# Mutating a nanobody against a DeoR family regulator

The target was a DeoR family transcriptional regulator from Bacillales.

Target sequence, possibly a single domain: MNELVASIRSEKSPLSGQSHRSSGNFSTEVLPTGTKRLLWEVVGGGVDPYDITFDVKKDVSGGSDPTELSGVISGNTSKVINARSLYIANPSGAQSSFIVNVYVVL

Starting nanobody, numbered sequentially along the chain: EVQLVESGGGLVKPGGSLRLSCAASGFTFSLNHMAWFRQAPGKEREFVSAILPLGLTRYARSVKGRFTISRDNAKNSLYLQMNSLRAEDTAVYYCAAVLNPRNVELVSQWEYWGQGTLVTVSS

Co-folded model of the target and the binder:
């Protein structure tokens, strides 16, 4: 059974050439024991969710934020990402803000 | 070993209906994107429909409103309900699976394929 563990909002910023904004929390400390994968689902964006691609970055203190996933579409899975905070970067294809729901897979 | 086995094809008159099934084994069905593609004689394999692990669907424009894709994760099975069939729907229909595609409509994105089931729409 898939449990929702995060909702990360992606919004355009009028002040930069790169649009993103994180409005959700992600922490490996709250993941259920035995979690093997994460599943990424797009909601919103004003278009078919399959038409939206995005990257996932780890928000770290100091240095550049690592890109953990690149070119993700709705329904893709990944290994568990060990991070206290993640955000959506480089969204493409969306016509409005969208949410990425993150589910755990045991 | 991954296996995808299609069934349910046959001969049907225009306006009729068929339901295709795909039995899957050898991989974690519930994590995979699943799709139907089709190939008419003398043509390239083309996208018909896809369904994400959580049930979101996409359809080729030529079949939208007439075909319905569904999955049953408990039975490791993919389905295609085809209604209002037309002569141009005549093709071999293929079940496909992949874990993390970048574009579900492209044939090259799909890793596992079945052997196909023939659908013939003819009076």
């Amino acid at each position: 059974m898939n449990e929702l563990v995060a909702s990360i909002r992606s919004e355009k910023s009028p002040l930069s050439g790169q649009s993103h904004r994180s409005s959700g929390n992600f922490s490996t400390e709250v993941l259920p024991t035995g979690t093997k994968r994460l599943l990424w689902e797009v909601v919103g964006g004003g278009v078919d969710p399959y038409d939206i691609t995005f990257d996932v970055k780890k928000d770290v203190s100091g240095g550049s934020d690592p890109t953990e996933l690149s070119g993700v579409i709705s329904g893709n899975t990944s290994k568990v990402i060990n991070a206290r905070s993640l955000y959506i970067a480089n969204p493409s294809g969306a016509q409005s803000s969208f949410i990425v729901n993150v589910y755990v897979v045991l | 070993e991954v296996q995808l086995v299609e069934s349910g094809g046959g001969l049907v008159k225009p306006g009729g209906s068929l339901r295709l099934s795909c039995a899957a084994s050898g991989f974690t069905f519930s994590l995979n994107h699943m799709a139907w593609f089709r190939q008419a004689p003398g043509k390239e394999r083309e996208f018909v429909s896809a369904i994400l692990p959580l049930g979101l669907t996409r359809y080729a424009r030529s079949v939208k409103g007439r075909f319905t894709i569904s999955r049953d994760n408990a039975k490791n099975s993919l389905y295609l309900q085809m209604n209002s069939l037309r002569a141009e729907d005549t093709a071999v229909y293929y079940c496909a699976a992949v874990l993390n595609p970048r574009n579900v409509e492209l044939v090259s994105q799909w890793e596992y394929w079945g052997q196909g089931t023939l659908v013939t729409v003819s009076s």

All structures and binding effects described here were predicted by computer, and none was measured in a laboratory.

## Mutant 1: P101T

P101T, in the nanobody's CDR3, was predicted to impair binding and was discarded. Threonine frees the backbone from proline's ring and adds a hydroxyl, but neither the starting nanobody nor the mutant could be placed reliably on the target, so contacts could not explain the result.

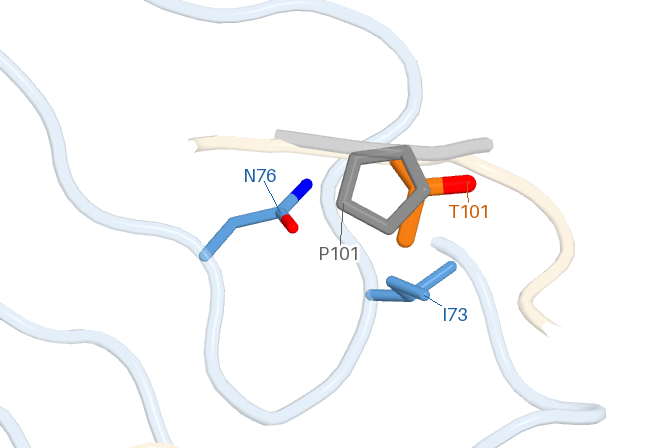
P101T near target Ile73 and Asn76, with the old side chain in gray, the new one in orange and target residues in blue. Only one of the repeated predictions is pictured each time, with dashes for its possible hydrogen bonds; some don't hold up in repeat predictions, and the text doesn't count them.

## Mutant 2: H33Q and R58H

With H33Q in CDR1 and R58H in CDR2, predicted binding was weaker. The pair removed a ring from one loop and a long, positively charged side chain from the other. The binding mode remained uncertain, neither mutation could be blamed individually, and the starting nanobody stayed as the parent sequence.

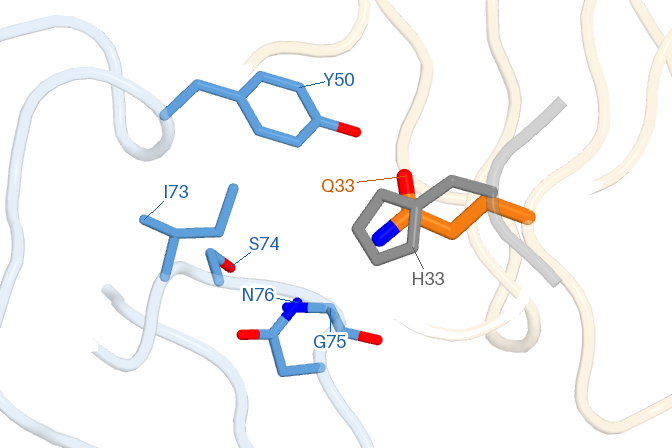
H33Q with target Tyr50 and the stretch from Ile73 to Asn76.

## Mutant 3: H33F and R102K

The mutant combining H33F in CDR1 with R102K in CDR3 was predicted to bind better, and it became the parent sequence. A credible binding mode now emerged. The nanobody's Phe33 rested against target Ile73 and Gly75, while its Lys102 hydrogen-bonded to target Asn76 and the backbone of Gly71. An aliphatic side chain beside a glycine offers a plausible seat for a flat, nonpolar ring, although the gain could have come from either mutation or both.

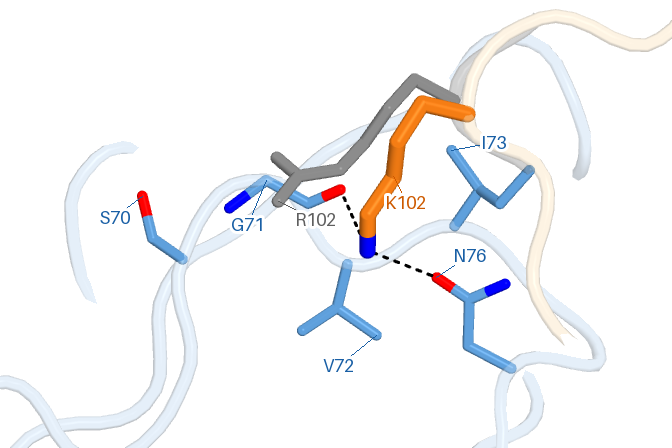
R102K beside target Ser70 to Ile73 and Asn76.

## Mutant 4: P101T

Made in the new parent sequence, P101T was predicted to improve binding and was kept. Thr101 made the same backbone hydrogen bond to target Asn76 that proline had. The nanobody's neighboring Asn100 gained a hydrogen bond to that asparagine but stopped packing against target Thr77, and its Leu52 eased away from target Ser74. Releasing the proline may have let CDR3 settle differently. The contrast with mutant 1 showed that a mutation's effect can depend on the surrounding sequence.

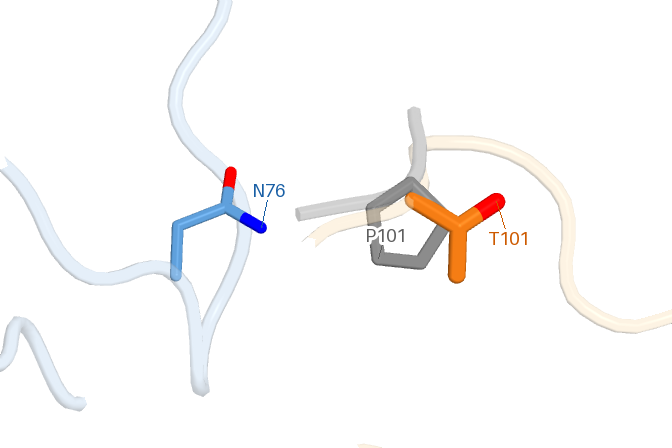
P101T next to target Asn76.

## Mutant 5: L52N

Predicted binding was far stronger after L52N in CDR2, and the mutation was carried forward. Leucine had only grazed target Tyr50 and Ser74. Asparagine packed against Tyr50 and hydrogen-bonded both to it and to the Ser74 backbone, suggesting that a compact amide satisfied polar groups that leucine could not.

Nearby, the nanobody's Phe33 gained contact with target Tyr50 and Asn76, and its Leu54 left target Tyr103 and met Gly75. The gain came even though nanobody Pro53 drew back from target Gly75 and nanobody Asn100 lost a hydrogen bond to target Thr77.

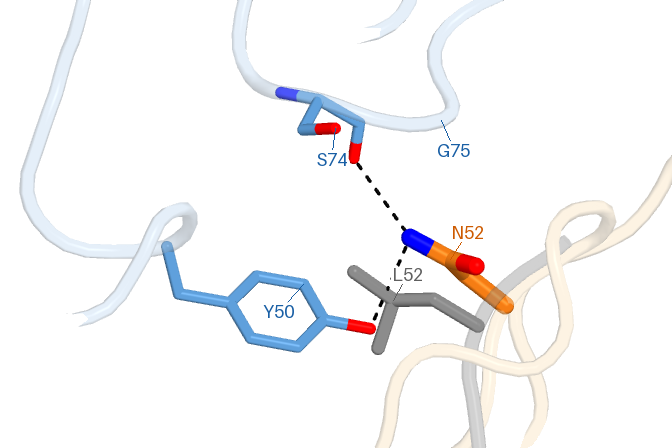
L52N among target Tyr50, Ser74 and Gly75.

## Mutant 6: F33H and T101P

Restoring two starting residues through F33H and T101P left predicted binding about the same, and the parent sequence was retained. His33 still lay against target Ile73 and Gly75. It lost contact with target Tyr50 but hydrogen-bonded to Asn76 and the Gly75 backbone, while the nanobody's Pro101 kept the backbone bond to Asn76. Nanobody Asn52 now held Tyr50 through a backbone hydrogen bond instead. New polar contacts may have offset the lost packing, though the paired mutations obscured their separate effects.

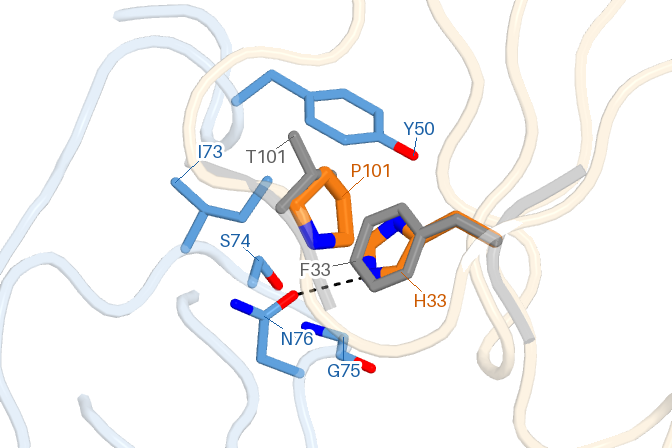
F33H and T101P with target Tyr50 and Ile73 to Asn76.

## Mutant 7: N100D and V104M

Together, the CDR3 mutations N100D and V104M were predicted to impair binding, so both were dropped. Asp100 stayed against target Asn76 and hydrogen-bonded to it, but gave up the bond to the target's Thr77 backbone. Met104 touched target Tyr50 as valine had. The nanobody's Phe33, however, lost its packing with target Tyr50, Ile73 and Asn76. Either the new charge or the longer methionine may have disturbed the seating of that ring.

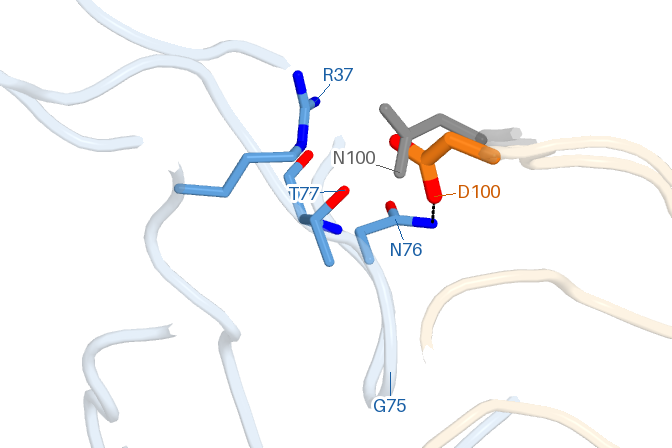
N100D near target Arg37, Gly75, Asn76 and Thr77.

## Mutant 8: N100R

N100R made little difference to predicted binding and was not adopted. Asparagine had packed against target Asn76 and hydrogen-bonded to the Thr77 backbone, whereas arginine merely brushed those residues and target Leu69 and Ser70. That such loosening was tolerated suggested the asparagine's contacts brought little net benefit.

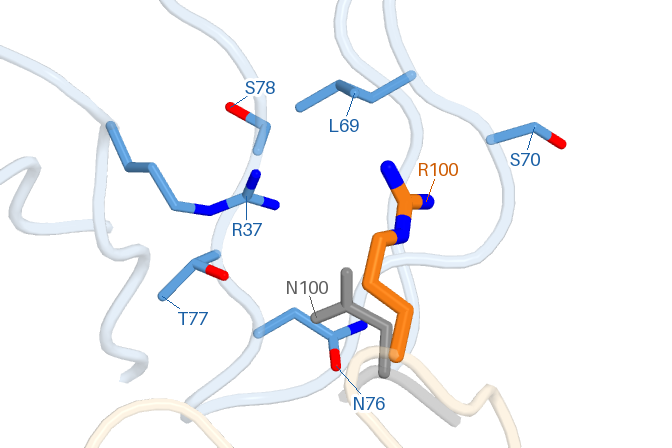
N100R with target residues including Leu69, Ser70, Asn76 and Thr77.

## Mutant 9: P53F and L56K

A mutant carrying P53F and L56K in CDR2 was predicted to bind far worse and was rejected. Phe53 pressed against target Leu39, which proline had scarcely reached. Lys56 preserved leucine's packing with target Pro49 and Tyr50, along with the backbone hydrogen bond to Tyr50. The nanobody's Leu54 lost contact with target Gly75, but these shifts hardly explained so large a drop. Losing proline's rigidity, or putting a charge against nonpolar rings, might have contributed.

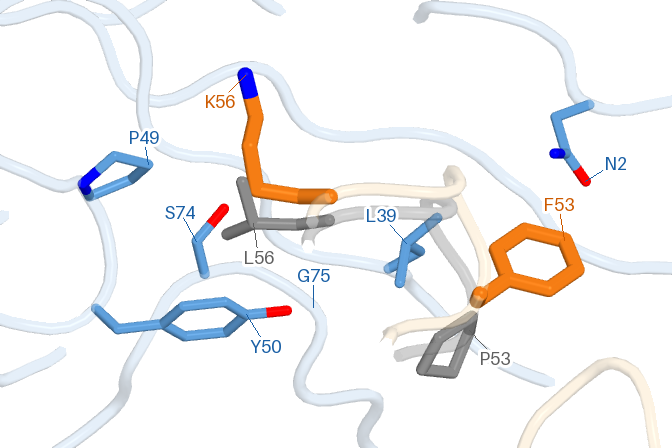
P53F and L56K with target residues including Leu39, Pro49, Tyr50 and Gly75.

## Mutant 10: V104E

V104E in CDR3 made predicted binding far weaker, and the parent sequence kept its valine. That side chain had leaned on target Tyr50, whereas the mutant had no dependable placement on the target. A carboxylate is costly to bury against an aromatic ring, and the target's nearby Asp48 and Asp51 may also have repelled it.

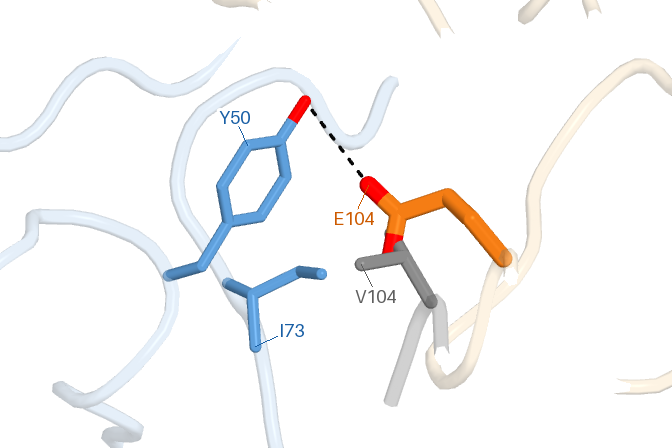
V104E beside target Tyr50 and Ile73.

## Mutant 11: T57Q and K102F

Predicted binding was essentially unchanged by T57Q in CDR2 with K102F in CDR3, and neither was kept. Nanobody position 57 only skimmed target Tyr50 with either side chain. Phe102 traded lysine's packing against target Gly71 for glancing contact with target Thr53, Gly71 and Ile73. Meanwhile, nanobody Asn52 added a backbone hydrogen bond to Tyr50, and nanobody Pro53 settled on target Gly75. Both mutated positions appeared tolerant, unless opposing effects had canceled.

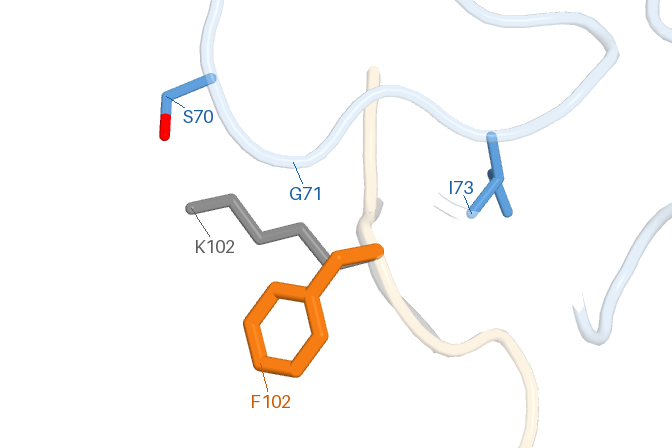
K102F near target Ser70, Gly71 and Ile73.

## Mutant 12: I51L

The CDR2 mutant I51L was predicted to bind about as well as the parent sequence, which stayed in place. Isoleucine and leucine each made only marginal contact with target Tyr50, so exchanging these similarly sized hydrophobic residues changed little at the interface.

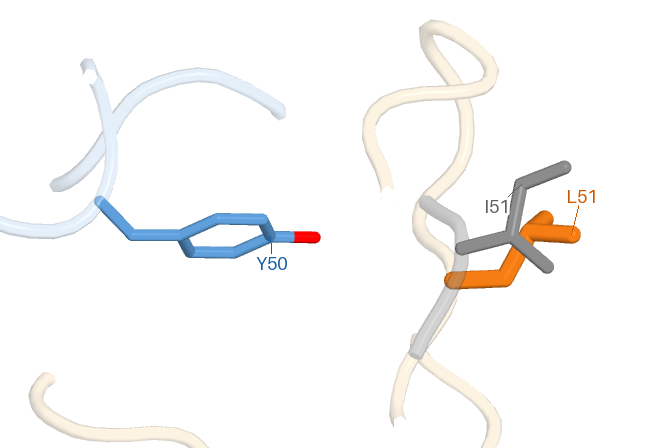
I51L alongside target Tyr50.

## Mutant 13: N100T

N100T was predicted to improve binding and joined the parent sequence. Threonine maintained the packing against target Asn76 without asparagine's hydrogen bond to the Thr77 backbone, again suggesting that this bond was dispensable. Next to it in CDR3, Leu99 gained contact with target Arg37. The short, branched threonine may have shaped the loop so that its neighbor could reach the target.

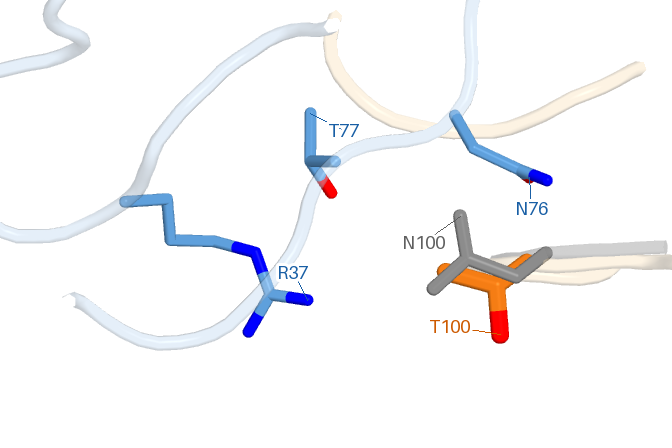
N100T with target Arg37, Asn76 and Thr77.

## Mutant 14: N52Y

With N52Y, the nanobody was predicted to bind far worse, and the mutation was discarded. Asn52 had fitted against target Tyr50 while hydrogen-bonding to it and to the Ser74 backbone. With tyrosine there, no convincing complex emerged. Tyrosine can also form hydrogen bonds, but its large ring probably could not fit where the small amide had.

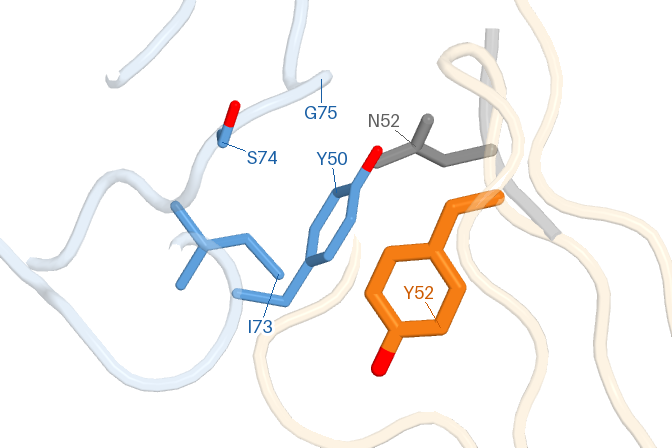
N52Y near target Tyr50, Ile73, Ser74 and Gly75.

## Mutant 15: T100L

Predicted binding was weaker with T100L, so threonine stayed. Leucine lay against target Thr77 rather than Asn76, and the contact between nanobody Leu99 and target Arg37 disappeared. That contact had arrived with threonine and left with it, supporting the idea that position 100 acted partly through its neighbor.

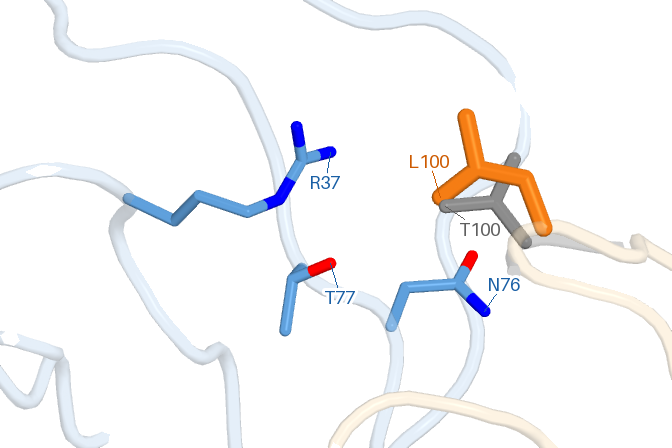
T100L beside target Arg37, Asn76 and Thr77.

## Mutant 16: F33I

The CDR1 mutation F33I was predicted to impair binding and was not retained. Phenylalanine had spanned target Tyr50, Ile73, Gly75 and Asn76, while isoleucine managed only a faint touch on Asn76. New packing between nanobody Asn52 and target Gly75 did not compensate. Hydrophobicity alone seemed insufficient here. A flat ring probably mattered, consistent with the tolerance of histidine in mutant 6.

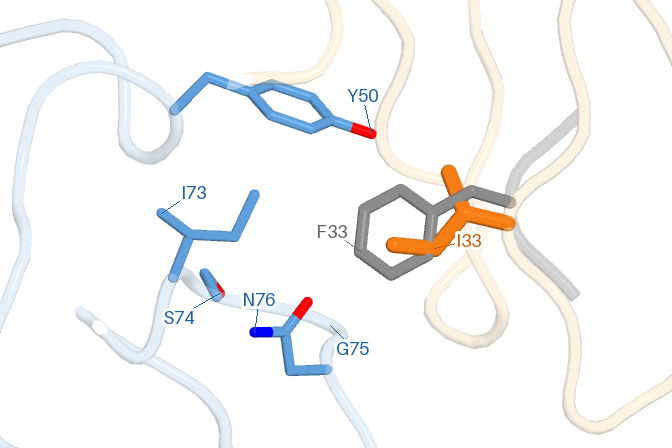
F33I with target Tyr50 and Ile73 to Asn76.

## Mutant 17: N52D and L54D

Introducing N52D and L54D into CDR2 made predicted binding far weaker, and the pair was rejected. In the parent sequence, Asn52 had bonded to target Tyr50 and Ser74, and Leu54 had covered target Leu39, Glu41 and Gly75. The mutant could not be positioned with confidence. Aspartate lacks asparagine's side-chain hydrogen-bond donor, and at position 54 it would replace nonpolar packing with a negative charge near target Glu41. Either change could have been responsible.

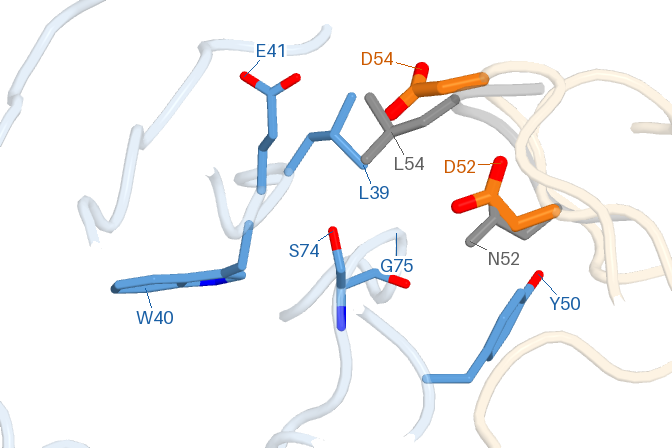
N52D and L54D laid onto the parent sequence's pose, with target Leu39 to Glu41, Tyr50, Ser74 and Gly75.

## Mutant 18: R58N

The CDR2 mutant R58N was predicted to bind worse and was set aside. Arginine had formed salt bridges with target Asp48 and Asp51 while lying against Tyr50. The shorter, neutral asparagine kept only the tyrosine contact, which pointed to lost charge pairing as the likely cause.

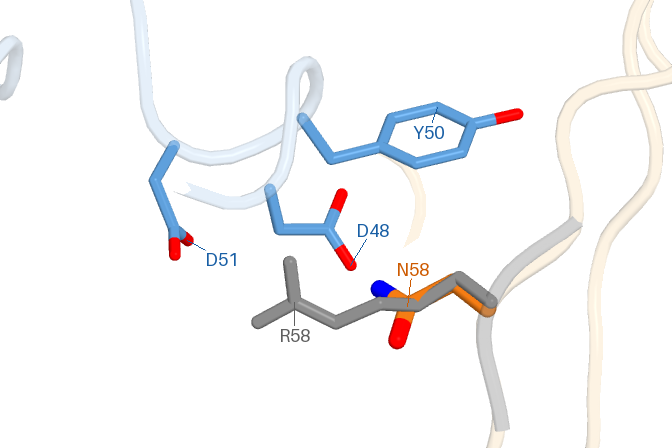
R58N facing target Asp48, Tyr50 and Asp51.

## Mutant 19: P53T and R58Y

P53T and R58Y, both in CDR2, were predicted to impair binding severely, leaving the parent sequence unchanged. Thr53 gained a hydrogen bond to the backbone of target Gly75, which proline had only grazed. Tyr58 packed against target Asp48 and Tyr50 but could not replace arginine's salt bridges, and nanobody Asn52 exchanged its hydrogen bond to Tyr50 for a backbone one. The lost charge probably contributed. Both mutants that replaced Pro53 fared very poorly, although neither tested that change alone.

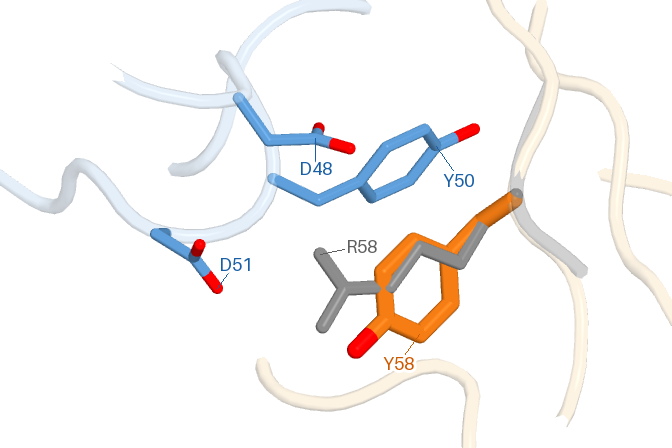
R58Y with target Asp48, Tyr50 and Asp51.

## The final design and what the predictions favored

The best design was mutant 13, carrying H33F, L52N, N100T, P101T and R102K. It was predicted to bind far better than the starting nanobody, with a confidently modeled interface.

Final sequence: EVQLVESGGGLVKPGGSLRLSCAASGFTFSLNFMAWFRQAPGKEREFVSAINPLGLTRYARSVKGRFTISRDNAKNSLYLQMNSLRAEDTAVYYCAAVLTTKNVELVSQWEYWGQGTLVTVSS

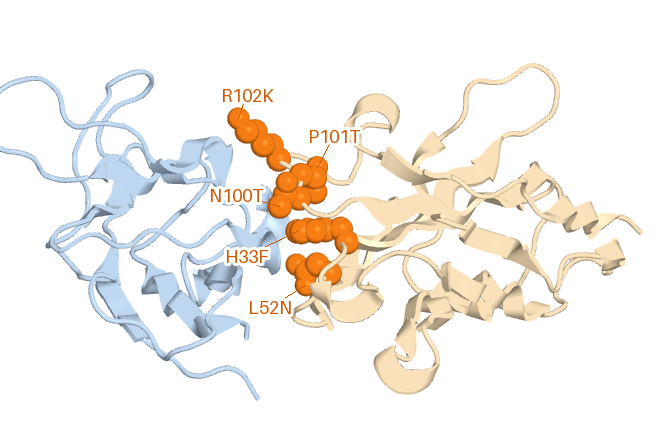
The whole final complex, with the target in pale blue, the nanobody in pale orange and side chains that differ from the start as orange spheres.

The predictions favored a binder that surrounded target Tyr50 and followed the neighboring stretch from Ile73 to Asn76. The clearest preferences in the nanobody were a small, neutral hydrogen-bonding amide at position 52, a flat ring at 33, and a long, positive side chain at 58 to pair with target Asp48 and Asp51. In CDR3, threonine did best of the residues tried at 100, whereas its benefit at 101 depended on the background.

Nonpolar nanobody residues completed the modeled interface: Val104 and Leu56 against target Tyr50, Leu54 against target Leu39, Leu99 against target Arg37, and Leu31 against target Val105. Nanobody positions 51, 57 and 102 appeared more forgiving.

The predictions argued against bulky residues at binder position 52, losing the ring at 33, removing the charge at 58 and placing an acid at 104. Less certainly, because the mutations came in pairs, they also disfavored acids at 52 and 54, lysine at 56 and replacement of Pro53.